# Fitting a helical minibinder to a sheet and its loops

A protein surface made of β-strands and loops poses a mixed chemical problem. Nonpolar side chains sit beside hydroxyls, charges and exposed backbone, and a binder has to cover the former without stranding the latter away from water. Here that surface belongs to pyridoxamine 5'-phosphate oxidase from Microbacteriaceae, and the binder is a helical miniprotein of 77 residues.

Target sequence: MRHGWITTLRRDGSPRTSRVWFVESGGGIWLATAEANRKVADIRRDARSTFAIEGCHGAQAMTASIEPIDSELGVLASFKRDYDGWDAADSAVDGPRVLIRLTPASHVSL

Starting binder: NIIKELKKKNEEFISLFQKFDPDDPDAQKFFGINALVQMFLAAVNGGNIDPKEIEKQAKKLIKKLKEMKKEIKKELQ

Predicted starting complex, target first:
């Protein structure tokens, strides 16, 4: 099991940082979380984010988007594979879930 | 230049933070500064920040990094 750190922006621009499970797929990073989680509201308001894989380098700037929990069945399969059969789509404990997709932010190299 | 200094200070901070216990309730605070620096650098590289603000905001972030570096060293002892 691996953890990463996602940072999203509150309304006042201050950072909200959470330690999360994640999978890598299709050149992006994916999380599964309750739709009611505050980071989901942050992302819907402002797609700017960062992600850092724990034990690796620091944060990398990302663009975040909210996707339906069933929009990527390969991602759900990866969560089951990598996290002891965890059903990321399960809603029994904390209600409906969504996927968060993180892709590297666009930038111009100097 | 100020962006080069900011990058250097951020790298020094990350080096210390990697030694910090990720389960410590203060870990979020220390990581949040690294995240802000990276968002700022991305905005600079993408031309999404007023050039008049670049030096001002970079200096502010360098100051925060120095303050957090002292705090994290104190907790690592």
């Amino acid at each position: 099991m691996r953890h990463g750190w996602i940072t999203t922006l509150r309304r006042d621009g201050s950072p909200r940082t959470s330690r999360v499970w994640f999978v890598e797929s299709g050149g992006g990073i994916w999380l599964a979380t309750a739709e009611a989680n505050r980071k989901v509201a942050d992302i819907r308001r402002d797609a700017r984010s960062t992600f850092a894989i724990e034990g690796c380098h620091g944060a990398q700037a990302m663009t975040a988007s909210i996707e339906p929990i069933d929009s990527e069945l390969g991602v759900l399969a990866s969560f089951k594979r990598d996290y002891d059969g965890w059903d990321a789509a399960d809603s029994a404990v904390d209600g409906p879930r969504v996927l968060i997709r993180l892709t590297p932010a666009s930038h111009v190299s100097l | 230049n100020i962006i080069k200094e900011l990058k250097k200070k951020n790298e020094e901070f990350i080096s210390l933070f990697q030694k910090f216990d990720p389960d410590d309730p203060d870990a979020q605070k220390f990581f949040g500064i690294n995240a802000l620096v990276q968002m700022f650098l991305a905005a600079v590289n993408g031309g999404n920040i007023d050039p008049k603000e670049i030096e001002k905001q970079a200096k502010k972030l360098i100051k925060k990094l120095k303050e957090m570096k002292k705090e994290i060293k104190k907790e690592l002892q």

All structures and outcomes here are inferred from computer predictions, not measured.

At the start, the binder's second helix lies across the target's strands, presenting A27, F31, A35, L36 and M39. Its first helix meets the target loop around C56 and G58. Every replacement below is in the binder, and each design is built on and compared with the working design, the best one so far.

## The second helix and its surroundings

Provided F31→Y is present, the binder's hold on the target is predicted to tighten greatly. The phenylalanine, on the second helix, rests against target W5, T17, A52 and A59, while the tyrosine keeps only W5 and A52. Its hydroxyl makes the ring more polar, but the contacts do not explain the gain. This becomes the working design.

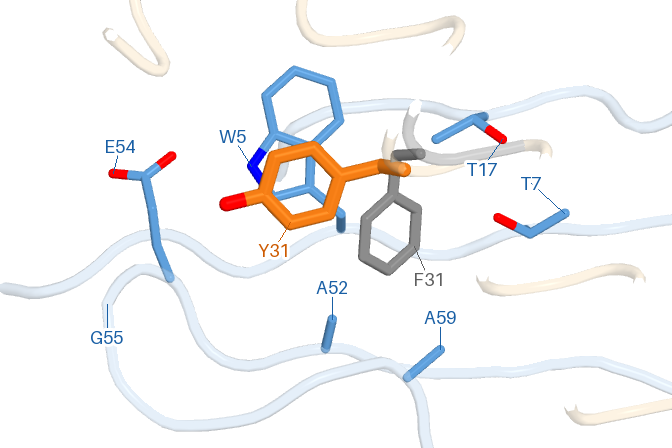
F31→Y, with the old side chain in gray, the new one in orange and target residues, including W5, T17 and A52, in blue. Dashes in these pictures mark polar contacts in a single prediction; the text follows the consensus of the predictions, so the two can differ.

The computed outcome of Y31→D + A35→R + N45→Q is a much less stable complex, with no reliable placement of the binder. Aspartate removes the ring that covers target W5 and A52, and arginine puts a long, charged chain where alanine fits against target T7 and T50. Either seems a likelier cause than the change at N45, which only grazes target S106.

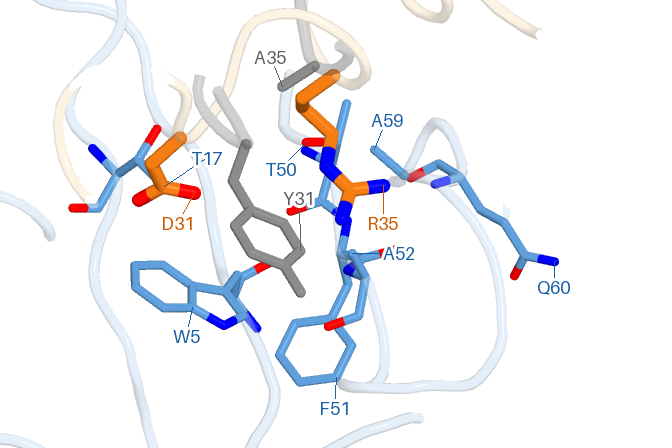
A35→R and Y31→D, laid onto the earlier design's pose, near target W5, T50 and A52.

In this model, I14→F + N34→R + A42→P appears to leave the binder far worse at binding, and its position becomes uncertain. In the working design, I14 rests on target G58, N34 hydrogen-bonds to the backbone of target A59, and A42 brushes target A61. The larger side chains may crowd the target's loop, while proline, lacking a backbone NH, may disrupt the second helix.

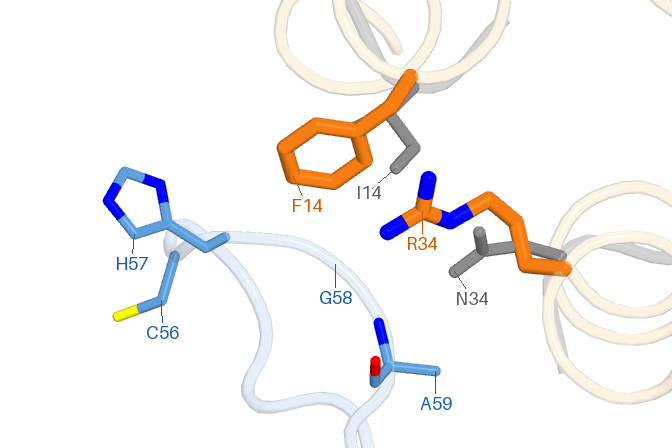
N34→R and I14→F beside target C56, H57, G58 and A59.

F17→Y + L36→F + Q38→F sharply weakens predicted affinity and yields no dependable complex. Beforehand, F17 just reaches target G58, L36 lies against target P15, and Q38 against target A59. Two new rigid rings on the contact helix may be hard to accommodate, though no one replacement can be blamed.

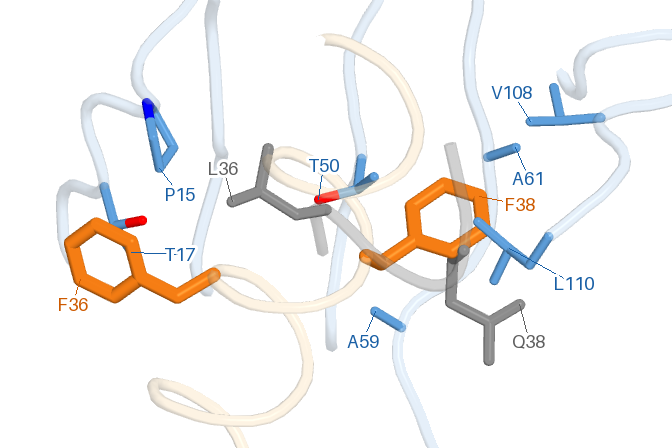
Q38→F and L36→F near target P15, T50 and A59.

## The third helix

With Q57→R, the binder is expected to bind about as before. Neither glutamine nor arginine makes lasting contact with the target from this third-helix position, so the added charge presumably has nothing there to act on. The working design still carries only F31→Y.

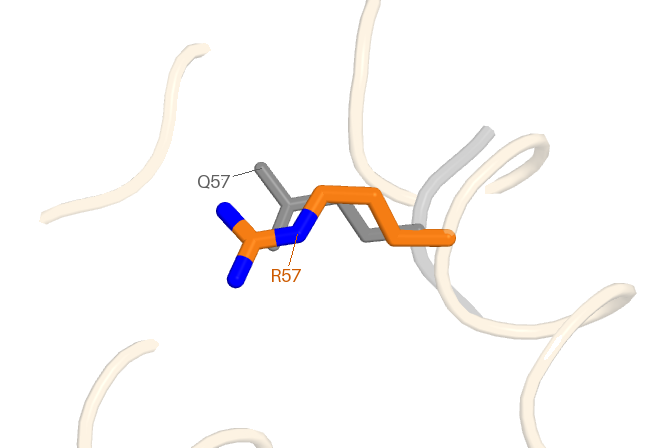
Q57→R, with no target residue close enough to be drawn.

## Across the target's strands

If P22→N + Y31→V + M39→Y were made, binding would be badly compromised, according to a prediction that cannot settle on a bound arrangement. P22, in the binder's loop, normally touches target E54, and M39 nestles among target T7, L9, S49 and T50. Tyrosine may be too rigid for that space, and valine too short to replace Y31 against target W5 and A52.

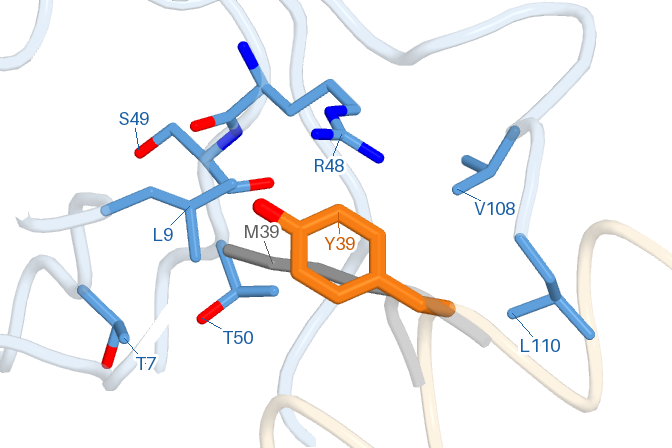
M39→Y among target T7, L9, S49 and T50.

Once A27→G + Q28→Y + L36→F is in place, the modelled hold loosens greatly, leaving no trustworthy contacts to inspect. A27 and Q28 ordinarily lie against target W5, and Q28 also touches target T17 and hydrogen-bonds to its backbone. Glycine gives up a methyl group and helix stability, while tyrosine adds bulk. L36→F, opposite target P15, again accompanies a loss without being isolated.

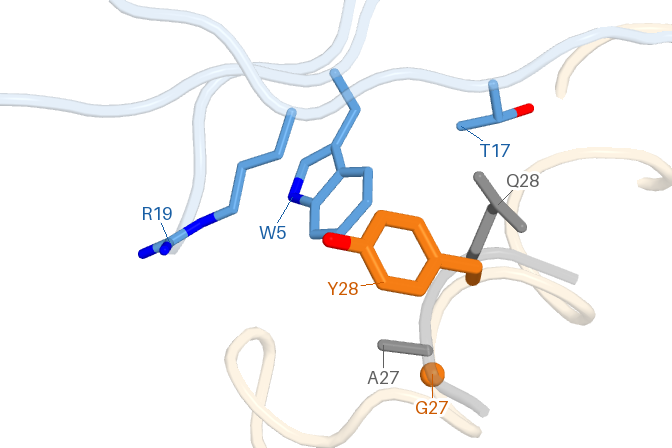
Q28→Y and A27→G beside target W5, T17 and R19.

The predicted outcome of M39→I is an essentially unchanged complex. Isoleucine keeps methionine's contacts with target L9, S49 and T50, and trades T7 for R48. This patch seems to accept either a flexible or a branched nonpolar side chain of similar size. The working design keeps methionine.

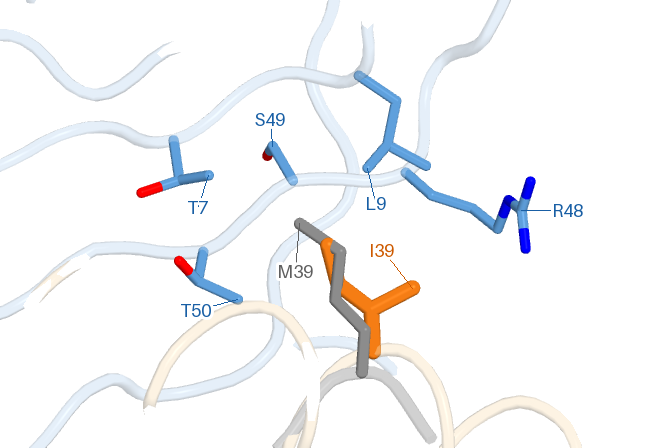
M39→I with target T7, L9, R48, S49 and T50.

## The target's loops and neighboring strands

In the model, Q18→M + Q28→E + Q38→M appears to make the binder better at binding. On the first helix, Q18's hydrogen bond to the backbone of target C56 gives way to methionine lying along target G55, C56 and H57. E28 stays against target W5 and T17 but loses glutamine's backbone hydrogen bond. M38 keeps the contact with target A59, and binder L41 now meets target L110.

Nonpolar packing may more than repay the lost hydrogen bonds, for which water competes anyway. The credit cannot be divided, and all three replacements enter the working design.

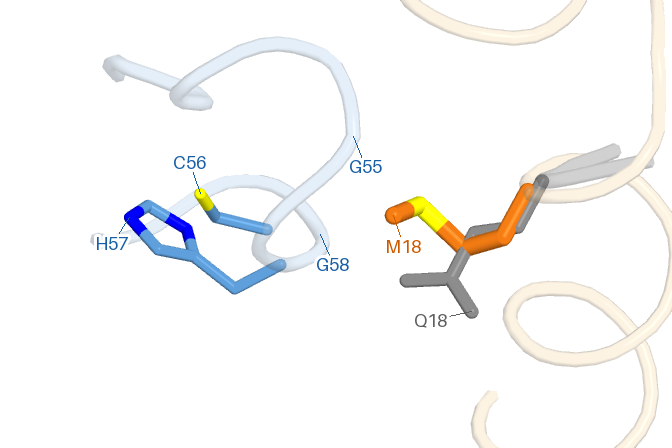
Q18→M along target G55, C56, H57 and G58.

Predicted affinity falls steeply with E28→D + Y31→W + L41→A, and the binder has no clear resting place. Aspartate shortens the chain that reaches target W5 and T17, tryptophan enlarges the ring against target W5 and A52, and alanine trims the side chain touching target L110. Gaps and crowding could both contribute.

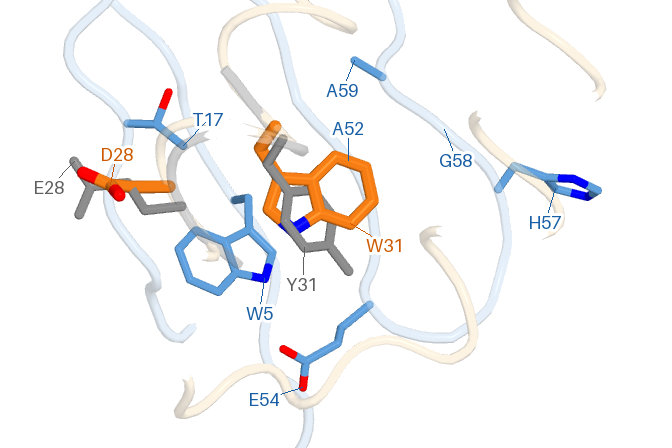
Y31→W and E28→D near target W5, T17 and A52.

With M38→H, the binder is predicted to bind far less avidly. Histidine touches target A59 as methionine does, and even adds a hydrogen bond to its backbone, so the contacts alone do not explain the loss. Perhaps a rigid, polar ring costs more to fit and strip of water than that bond returns. Methionine stays.

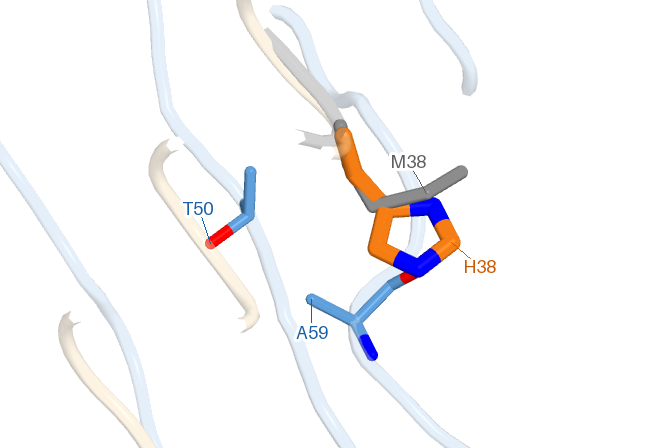
M38→H beside target T50 and A59.

If G32→S + F40→H + N45→A were made, modelled binding would improve. G32 only skims target P15 and T17, whereas serine sits against P15 and hydrogen-bonds to T17. Position 40 has no stable target contact before or after. A45 gives up the hydrogen bond that N45 now makes to the backbone of target H107, and merely grazes H107 and S109. A small hydroxyl beside a threonine is a plausible source of the gain, but it is not tested alone. All three replacements are carried forward.

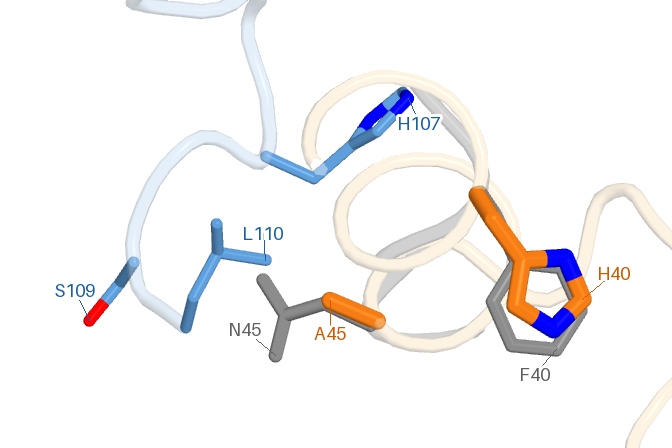
N45→A and F40→H, with target H107, S109 and L110.

## The middle of the sheet

Given K7→Q + P22→D + A35→L, the binder's predicted grip slackens greatly, and no convincing complex emerges. K7 hardly reaches target L110, so the other replacements are likelier suspects. Aspartate brings a negative charge to where proline meets target E54, and leucine may overfill alanine's space against target T7 and T50. Crowding would also fit the earlier loss involving A35→R.

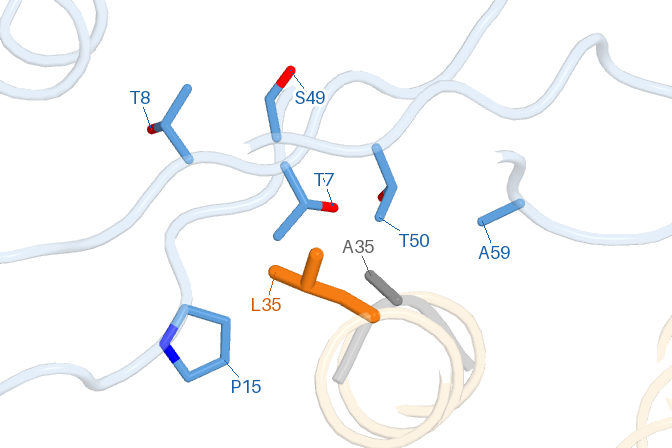
A35→L among target T7, P15 and T50.

The modelled outcome of E28→R + Y31→V + N34→L is a strongly destabilized complex of uncertain geometry. Arginine reverses the charge beside target W5 and T17, and valine removes the ring over target W5 and A52. Leucine resembles asparagine in size, but its side chain cannot hydrogen-bond to the backbone of target A59. Any of these could matter.

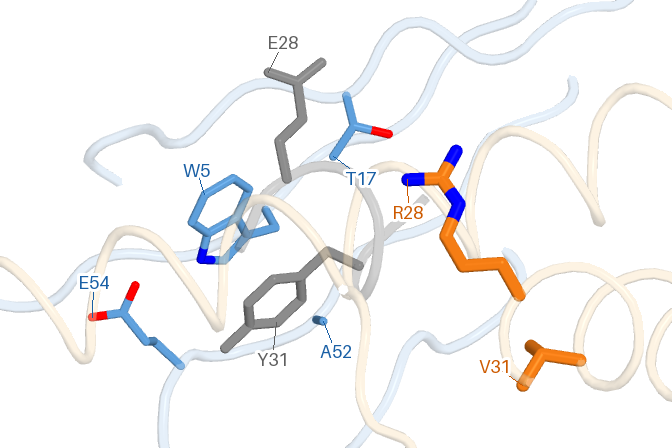
E28→R and Y31→V, laid onto the earlier design's pose, near target W5, T17 and A52.

In this model, I14→S + Y31→M + N48→Y appears to leave the binder no better or worse at binding. Methionine keeps tyrosine's contacts with target W5 and A52 and adds T17, suggesting that position 31 can do without a ring in this setting. Serine touches target G58 more lightly than isoleucine does, binder position 48 has no persistent partner either way, and binder P22 gains contact with target R19. None of these replacements is kept.

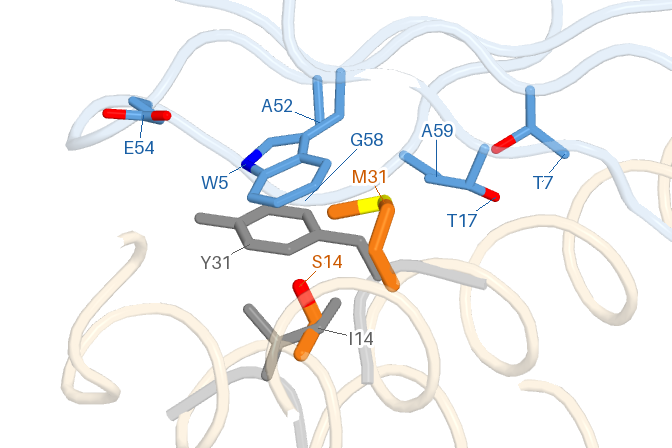
Y31→M and I14→S with target W5, T17, A52 and G58.

## Around the target's arginines

I14→V + M39→I + A43→D improves predicted affinity. A43 has no lasting target contact, but aspartate at this second-helix position forms a salt bridge with target R48. I39 again exchanges target T7 for R48, V14 retains only a light touch on target G58, and binder N34 adds packing against target A59. Because M39→I alone was neutral earlier, the salt bridge is an attractive explanation, though the replacements may act together. All three join the working design.

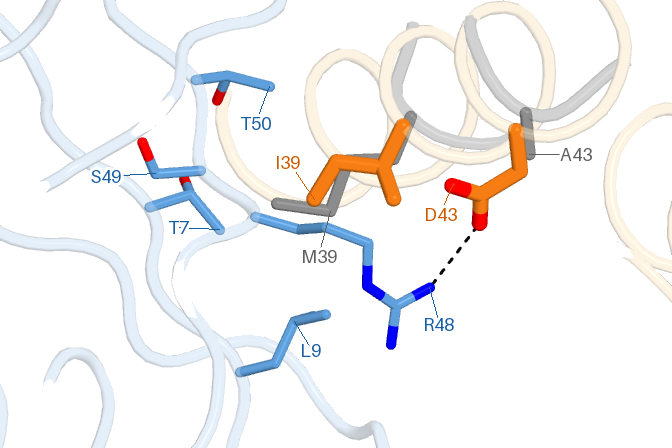
M39→I and A43→D near target L9, R48, S49 and T50.

With D24→E + D26→L + L76→N, the binder is expected to bind much as before. The longer E24 reaches from the binder's loop to target W5 and R19, where D24 has no consistent contact. Meanwhile, binder P22 loses target E54 and binder D23 loses its salt bridge to target R19, so gains and losses may cancel. Positions 26 and 76 remain without firm target contacts, and the working design stays as it is.

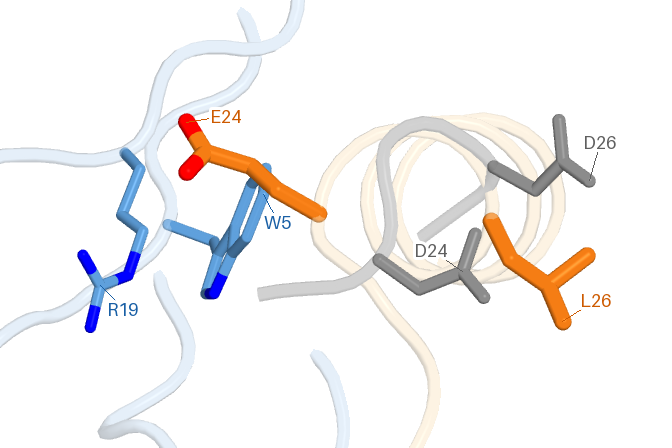
D24→E and D26→L, with target W5 and R19.

## What this surface asks of a binder

The best design overall is the one completed by I14→V + M39→I + A43→D, and it is predicted to bind far better than the start. It also carries F31→Y, Q18→M + Q28→E + Q38→M, and G32→S + F40→H + N45→A.

Final binder: NIIKELKKKNEEFVSLFMKFDPDDPDAEKFYSINALVMIHLADVAGGNIDPKEIEKQAKKLIKKLKEMKKEIKKELQ

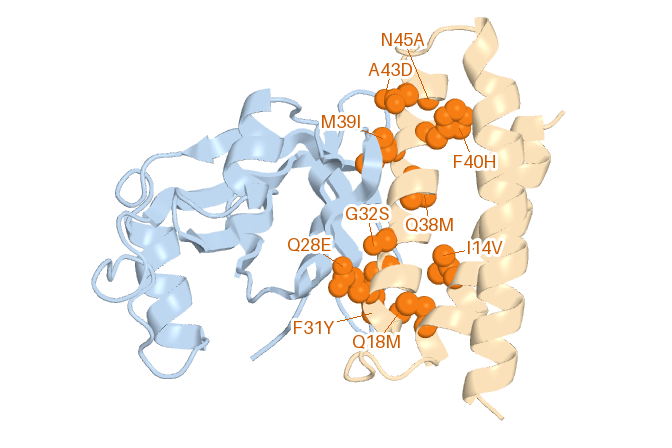
The whole final complex, with the target in pale blue, the binder in pale orange and side chains that differ from the start as orange spheres.

The predictions favor an interface carried by the binder's second helix, and the clearest evidence concerns positions 31 and 38. Against target W5 and A52, tyrosine at 31 does far better than phenylalanine, while methionine holds level with tyrosine in one combination. Against target A59, methionine at 38 is strongly preferred to histidine. At 39, either methionine or isoleucine suits the patch around target L9 and T50.

The remaining preferences rest on grouped replacements and are less certain. The predictions favor small binder residues close to the strands: A27 by target W5, S32 by target P15 and T17, and A35 by target T7 and T50. Around them, binder E28 lies on target W5 and T17, and L36 on target P15. The target's G55 to A59 loop is met by a flexible, nonpolar M18 and a hydrogen-bonding N34, while acidic D23 and D43 pair with target R19 and R48.

The same grouped evidence argues against bulk at binder position 35, new rings at 28, 36, 38 or 39, and aspartate, valine or tryptophan at 31. It also discourages giving up N34 or putting proline into the contact helix. Overall, the predictions favor side chains sized closely to the sheet, with matching charges at either end of the contact.